# An antibody Fv against a bacterial Fis-like protein

An aspartate sits in a loop between two helices of the target, a putative Fis-like DNA-binding protein from bacteria, and both chains of the starting antibody close around it. All structures and outcomes here come from computational assessment of the interface, not from experiment.

Target sequence: MKRSNELSDCVKRSLERYFKDMDGEKPTSIYEMVLKNIEKPMIETVLGKAAGNLSLASQMLGVTRNTLRKKMQQLRIKG

Starting Fv: VH: QVQLQQSDAELVKPGASVKISCKASGYNFTNYNLHWAKQKPEQGLEWIGYIYVLRDETKYNEKFKGKATLTADKSSSTAYMQLNSLTSEDSAVYFCKRTGKSHWGQGTTLTVSS VL: DIQMTQSPASLSVSVGETVTITCRASENIKSELAWYQQKQGKSPQLLVYAASKLKDGVPSRFSGSGSGTQYSLKINSLQSEDFGSYYCQHSKNYPLTFGGGTRLEIK

Predicted starting complex, target first:
Amino acid sequence: MKRSNELSDCVKRSLERYFKDMDGEKPTSIYEMVLKNIEKPMIETVLGKAAGNLSLASQMLGVTRNTLRKKMQQLRIKG
Amino acid sequence: QVQLQQSDAELVKPGASVKISCKASGYNFTNYNLHWAKQKPEQGLEWIGYIYVLRDETKYNEKFKGKATLTADKSSSTAYMQLNSLTSEDSAVYFCKRTGKSHWGQGTTLTVSS
Amino acid sequence: DIQMTQSPASLSVSVGETVTITCRASENIKSELAWYQQKQGKSPQLLVYAASKLKDGVPSRFSGSGSGTQYSLKINSLQSEDFGSYYCQHSKNYPLTFGGGTRLEIK
């Protein structure tokens, strides 16, 4: 994996900006927000590399095909 | 740039319903709640409620339960507030506002007149 | 519900004067209070959040203070562009509530 610090730094910077954007208001559901925001581009990118092949994409992601289908439905990813 | 563009002013008759829209741009629509507020002429502001867009979850000020219904369309990044059983007491300017304190729509004037 | 009592309801003052607007909360809001300025026909604009933190770009003649149940907005050396309405709002819990507003008019 190229630059594990790069991914971690991106999440940290994004959350710092998010907190600043709140103008002192306390956010709710950060865990779910971050997870959904990361999962969607991750799955879309892997689906692209797999040329839309769900079996290959699920293998690359390390999840079952059923899990991948459920996440795509929840994240409104077309495939 | 964060923008919240509200629908045009409405003139409606008592007893009708109206649906006010708030189109969001410049940020990830599902990462924030969208709040609604009411401001009557010469009076202060009242918080109506919010919708947590990611989960389609709503929270209402008790005063507006049954009066207001909040929805959102993720595909168009648009939030909606429907007001039912309109009376003259519902005549006001209505604002949408994103979570945080800095981003407000321009307001939608609702006039309920016989 | 937490009630916000804002005073005064209106003020007529001259450019260059110092103005203080107050808000009292019916219970401790732990400095979770914002101040807004609203020009006629416009949406509210944030001035101060967390009781005392000035929003970026707001002139330093504005300042917020207070804690517990008592909060104030102070405008030093009033400028002609400062007239309009001012509102406090708490964000401690739901429902969010606003003060009744202060109309600031230039004499």

Binder residues carry HC for the heavy chain or LC for the light chain, and unprefixed residues belong to the target. Numbering runs sequentially along each chain rather than by an antibody scheme.

The aspartate is D23, surrounded by HC K101, HC S102, LC L46, LC Y49 and LC K55. CDR-H3 also reaches D21, M22 and E25, while CDR-H1 and CDR-H2 lie against the helices. Each mutant is compared with the parent, meaning the best design so far.

## The heavy chain against the helices

What does HC L54S do in CDR-H2, where the leucine rests against E32, M33 and K36? The mutant outperforms the starting design in silico and becomes the parent. The serine hydrogen-bonds to E32 and still touches K36. HC T30 and HC N31 gain hydrogen bonds to K36, and HC N33 to T28, although CDR-H3 gives up some bonding to D23. A small hydroxyl probably suits this charged stretch of helix better than a bulky hydrocarbon.

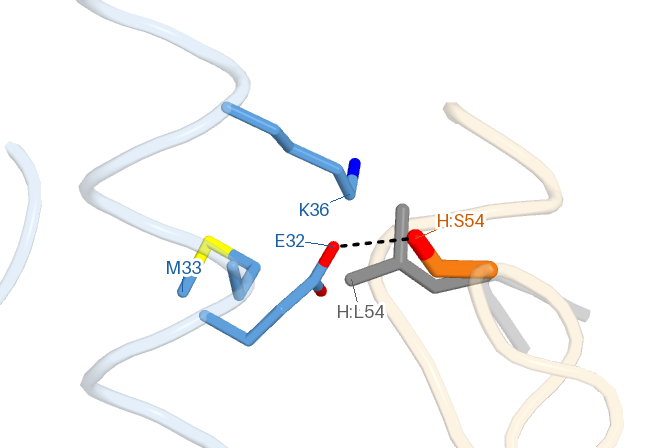
HC L54S, with the old side chain in gray, the new one in orange, and target residues E32, M33 and K36 in blue. Each close-up shows one of several predicted models, with close polar atoms joined by dashes; the discussion ignores those that don't recur across predictions.

HC Y32 in CDR-H1 lies against Y18 and M22 and hydrogen-bonds to D21, so how does HC Y32T fare? It is predicted to be severely damaging, and the parent stays. The calculation finds no reliable placement for the mutant, leaving no new contacts to examine. Threonine is presumably too short to cover the surface that the ring occupies.

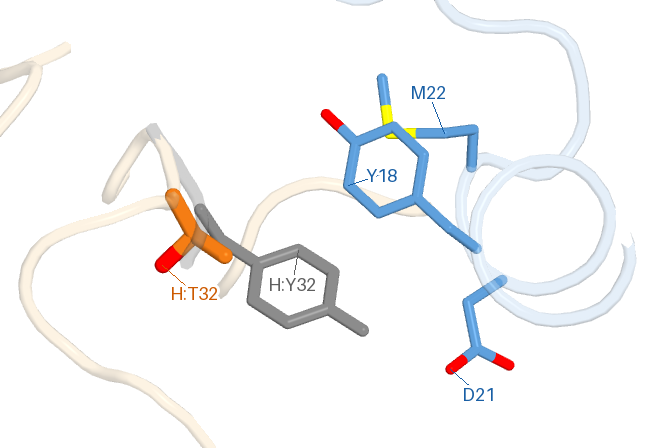
HC Y32T with target residues Y18, D21 and M22.

What follows from HC Y52M in CDR-H2? The parent's tyrosine touches S29 and E32 and hydrogen-bonds to E32 and the M33 backbone. The substitution is disfavored by the calculation and is dropped. Methionine settles against T28 instead, while HC T30 loses its bond to K36 and HC N31 its bonds to K36 and N37. The rigid ring and its hydroxyl may help hold both CDRs against this helix.

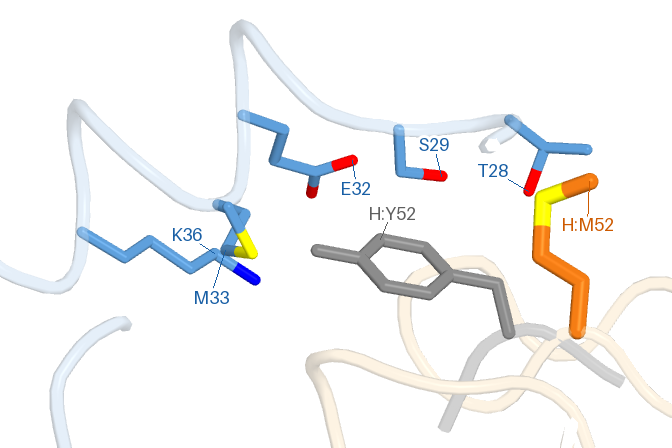
HC Y52M with target residues T28, S29, E32, M33 and K36.

## The patch around D21

HC R98 in CDR-H3 forms a salt bridge with D21, so what happens with HC R98K? The substitution is predicted to be tolerated but offers no gain, and arginine stays. Lysine only grazes D21, and HC T99 loses touch with E25, while HC K101 and HC S102 recover hydrogen bonds to D23. These changes may roughly cancel.

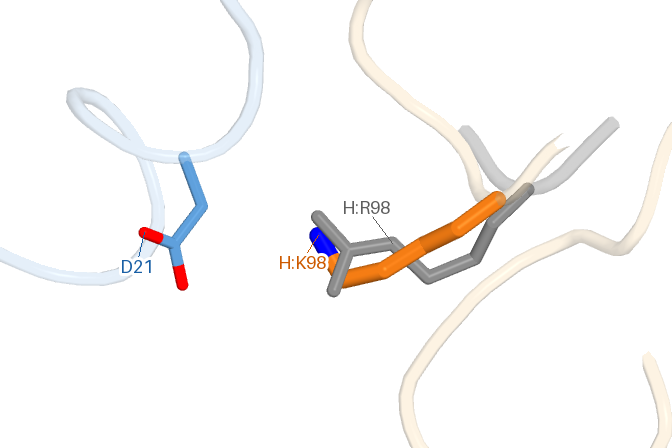
HC R98K with target residue D21.

How does HC Y32N compare with the tyrosine that spans Y18, D21 and M22? It underperforms badly in silico and is discarded. Asparagine makes no lasting target contact, and CDR-H1 loses hydrogen bonds to Y18 and K36, although CDR-H3 gains some to D21 and D23. Together with the threonine result, this suggests that a small polar group cannot replace the ring's packing.

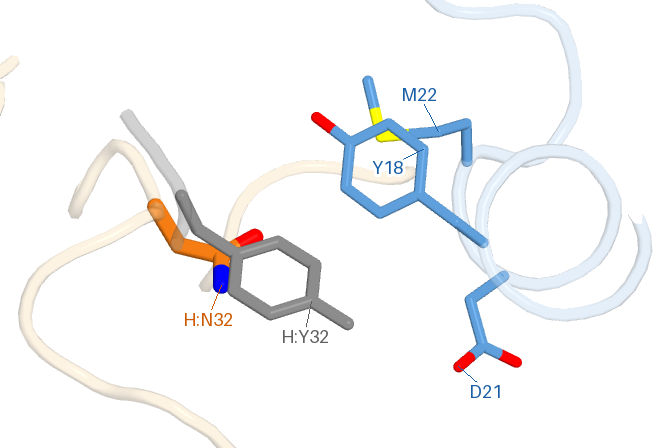
HC Y32N with target residues Y18, D21 and M22.

## CDR-H3 between D23 and E25

What is the effect of HC K101H? The lysine forms a salt bridge with E25, rests on D23 and bonds to it through its own backbone. The substitution is predicted to be advantageous and is carried forward. Histidine keeps the backbone bond and lies against both acids. New hydrogen bonds link HC R98 to D21, HC S102 to D23 and LC S91 to K26, while the bond from HC H35 to E25 disappears. The fit of a compact polar ring seems to matter more here than the salt bridge.

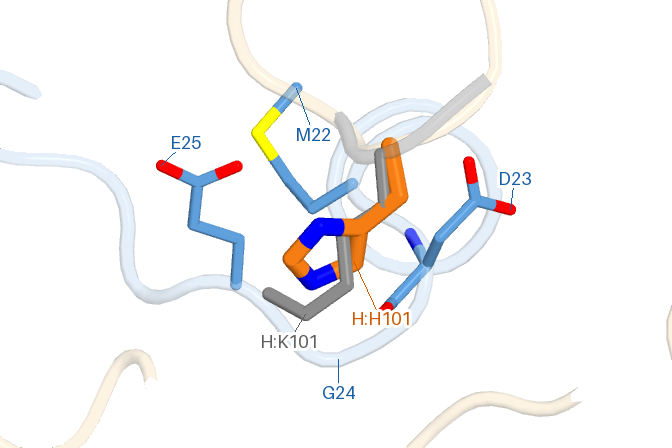
HC K101H with target residues M22, D23, G24 and E25.

## The helix face around K36

HC N31 touches M33, hydrogen-bonds to K36 and N37, and reaches Y18 through its backbone, so what does HC N31L do? The calculation strongly disfavors it, and asparagine is retained. No dependable model of the complex emerges. Leucine is similar in size but has no polar group, so the loss of the amide's hydrogen bonds is a likely cause.

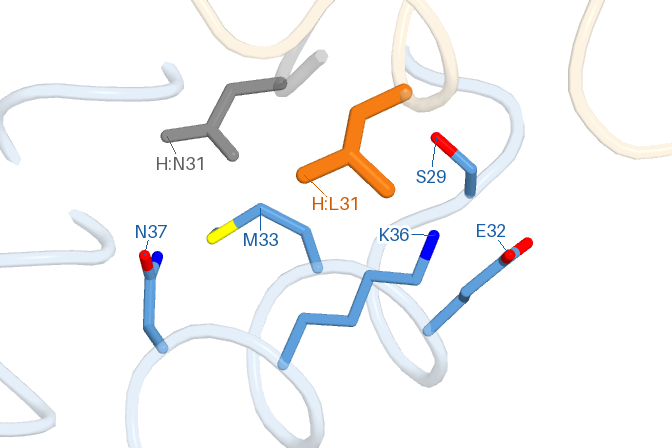
HC N31L with target residues S29, E32, M33, K36 and N37.

What comes of HC S54D, where the serine bonds to E32 and touches K36? The mutant underperforms in silico, so serine stays. Aspartate forms a salt bridge with K36, as does HC R55 with E32, but HC Y52 loses its hold on E32 and the M33 backbone. A negative charge near E32 may unsettle that arrangement. Taken with leucine, this points to a preference for a small, neutral hydrogen-bond donor.

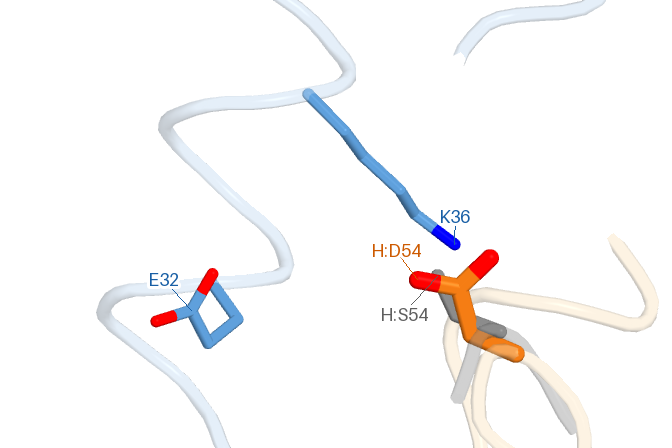
HC S54D with target residues E32 and K36.

## Both chains along the target loop

The framework residue LC Y49 sits against D23, so what changes with LC Y49F? The substitution is predicted to be neutral and is not adopted. Phenylalanine meets D23 just as tyrosine does, which suggests that the ring supplies the contact and the hydroxyl adds little.

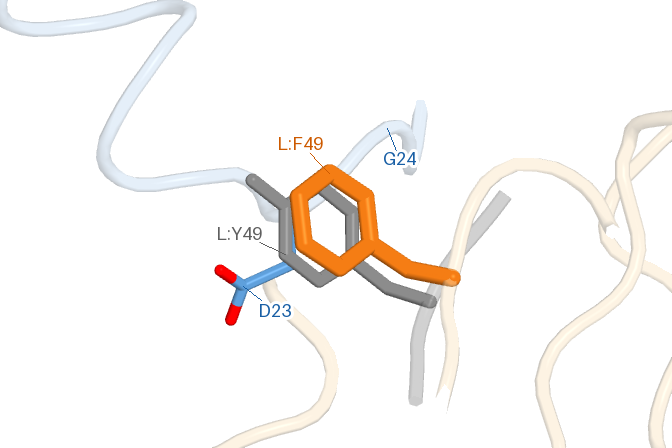
LC Y49F with target residues D23 and G24.

How does CDR-H3 respond to HC G100S, at a glycine whose backbone hydrogen-bonds to E25? The change is predicted to be highly damaging, and glycine remains. The bond to E25 survives, but HC H101 loses its backbone bond to D23, HC Y50 its contact with T28, and HC Y52 its bond to M33. Even a small side chain may crowd the loop or restrict a backbone shape that glycine allows.

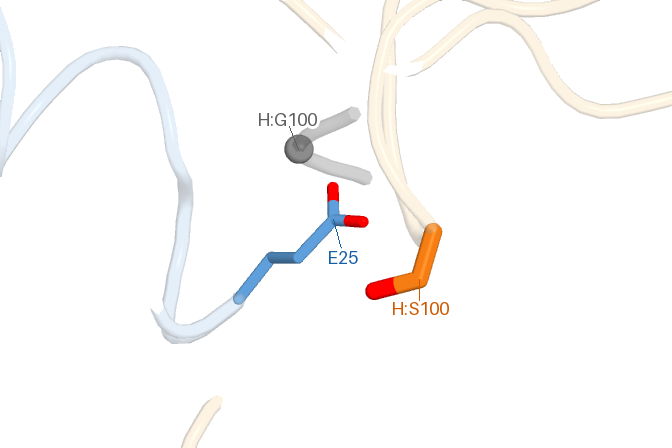
HC G100S with target residue E25, the old binder laid onto the new pose.

What about LC Y94Q in CDR-L3, where the tyrosine only brushes K26 and T28? The mutant performs about as well as the parent in silico and is not kept. Glutamine finds no stable partner on the target. HC Y32 gains packing against D21, while HC R98 loses its bond to the D21 backbone. The position appears to be peripheral.

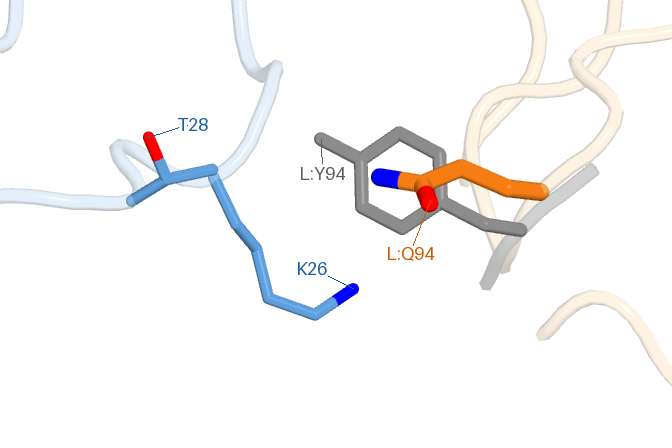
LC Y94Q with target residues K26 and T28.

## The surroundings of E25

What happens when HC G100H puts a ring on the glycine that bonds to E25? The mutant is heavily disfavored by the calculation and is set aside. Histidine keeps the backbone bond and adds side-chain bonding and packing with E25, which HC N33 also engages. However, the binder shifts on the target, and CDR-H1 loses hydrogen bonds to K36 and N37. As with serine, making room for a side chain seems to cost contacts elsewhere.

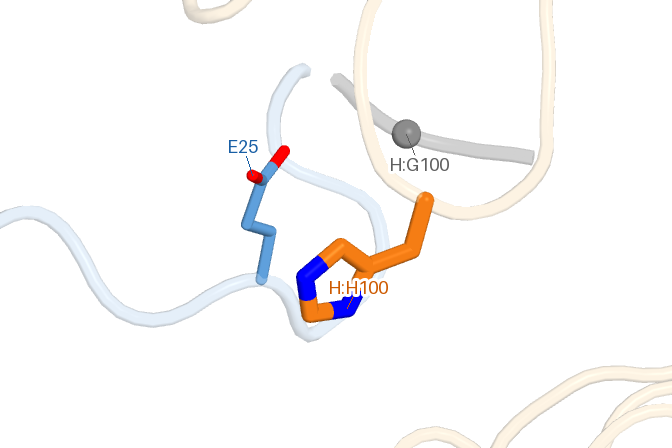
HC G100H with target residue E25, the old binder laid onto the new pose.

HC H101 lies against D23 and E25, with a backbone bond to D23, so how does HC H101I perform? It underperforms by a wide margin in silico, and histidine is kept. The complex cannot be modelled with confidence, so contacts offer no explanation. Lysine and histidine both bring polar groups to this acidic spot, where a branched hydrocarbon is plausibly a poor match.

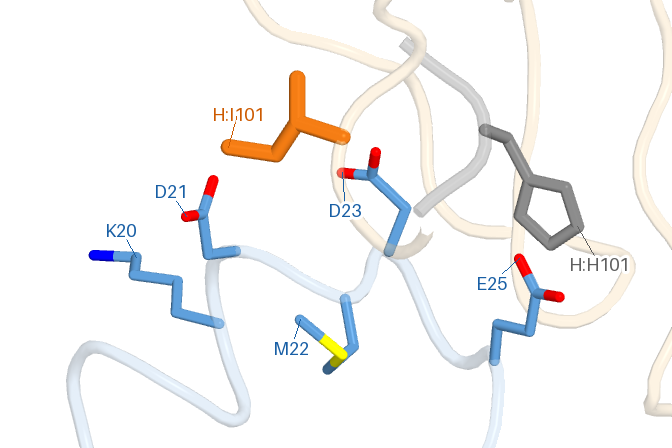
HC H101I laid onto the earlier design's pose, with target residues K20, D21, M22, D23 and E25.

What does HC T99I bring to a position that touches M22 and E25? It is favored by the calculation and becomes the parent. Isoleucine keeps both partners, while HC Y32 gains packing against D21 and LC S91 against E25. HC R98 loses its bond to the D21 backbone, and HC H101 its contact with E25. Isoleucine retains threonine's branched shape and probably offers M22 a better nonpolar surface.

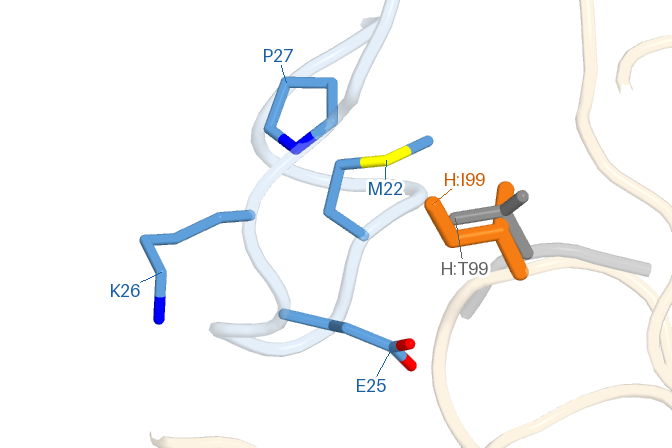
HC T99I with target residues M22, E25, K26 and P27.

LC L96 in CDR-L3 makes only glancing contact with E25, so what is the result of LC L96E? It is predicted to be tolerated, without benefit, and leucine stays. The glutamate places a negative charge near E25. Repulsion might be expected, and the contacts do not explain why no penalty appears.

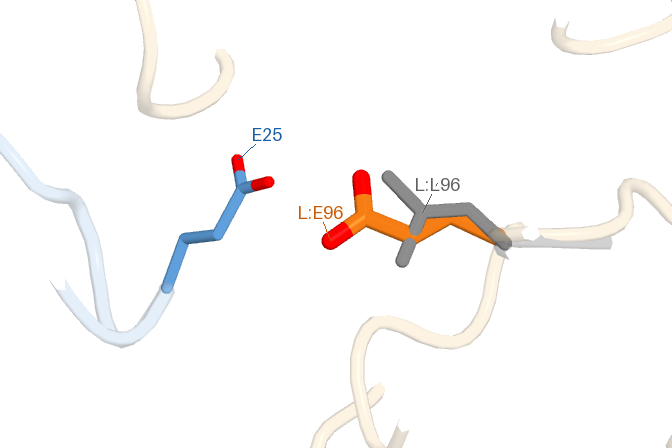
LC L96E with target residue E25.

## The whole interface

The best design combines HC L54S + HC K101H + HC T99I. It far outperforms the starting Fv in silico, and its interface is confidently modelled.

Final Fv: VH: QVQLQQSDAELVKPGASVKISCKASGYNFTNYNLHWAKQKPEQGLEWIGYIYVSRDETKYNEKFKGKATLTADKSSSTAYMQLNSLTSEDSAVYFCKRIGHSHWGQGTTLTVSS VL: DIQMTQSPASLSVSVGETVTITCRASENIKSELAWYQQKQGKSPQLLVYAASKLKDGVPSRFSGSGSGTQYSLKINSLQSEDFGSYYCQHSKNYPLTFGGGTRLEIK

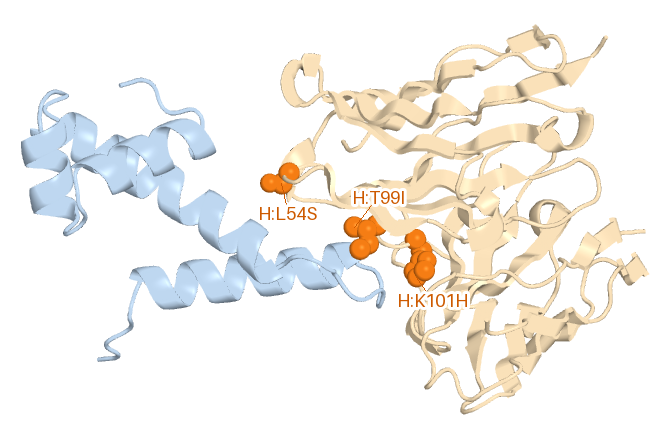
The final complex, with the target in pale blue, the binder in pale orange, and the side chains changed by HC L54S + HC K101H + HC T99I as orange spheres.

Along the helices, the predictions favor tyrosine at HC 32 over Y18, D21 and M22, tyrosine at HC 52 beside E32, an amide at HC 31 for K36 and N37, and a small neutral hydroxyl at HC 54. Along the loop, they favor a branched nonpolar side chain at HC 99, glycine at HC 100 and a polar ring at HC 101. HC S102 and LC K55 also engage D23 in the model, and HC K97 and LC E32 pair with E25 and K26, though these positions are untested. The substitutions tried at HC 98, LC 49, LC 94 and LC 96 make little difference.

The calculations argue against small polar residues at HC 32, methionine at HC 52, aspartate at HC 54, aliphatic side chains at HC 31 or HC 101, and adding a side chain at HC 100. Overall, they favor a binder that holds the acidic loop and the neighboring helix together over one that gains local contacts at the expense of either.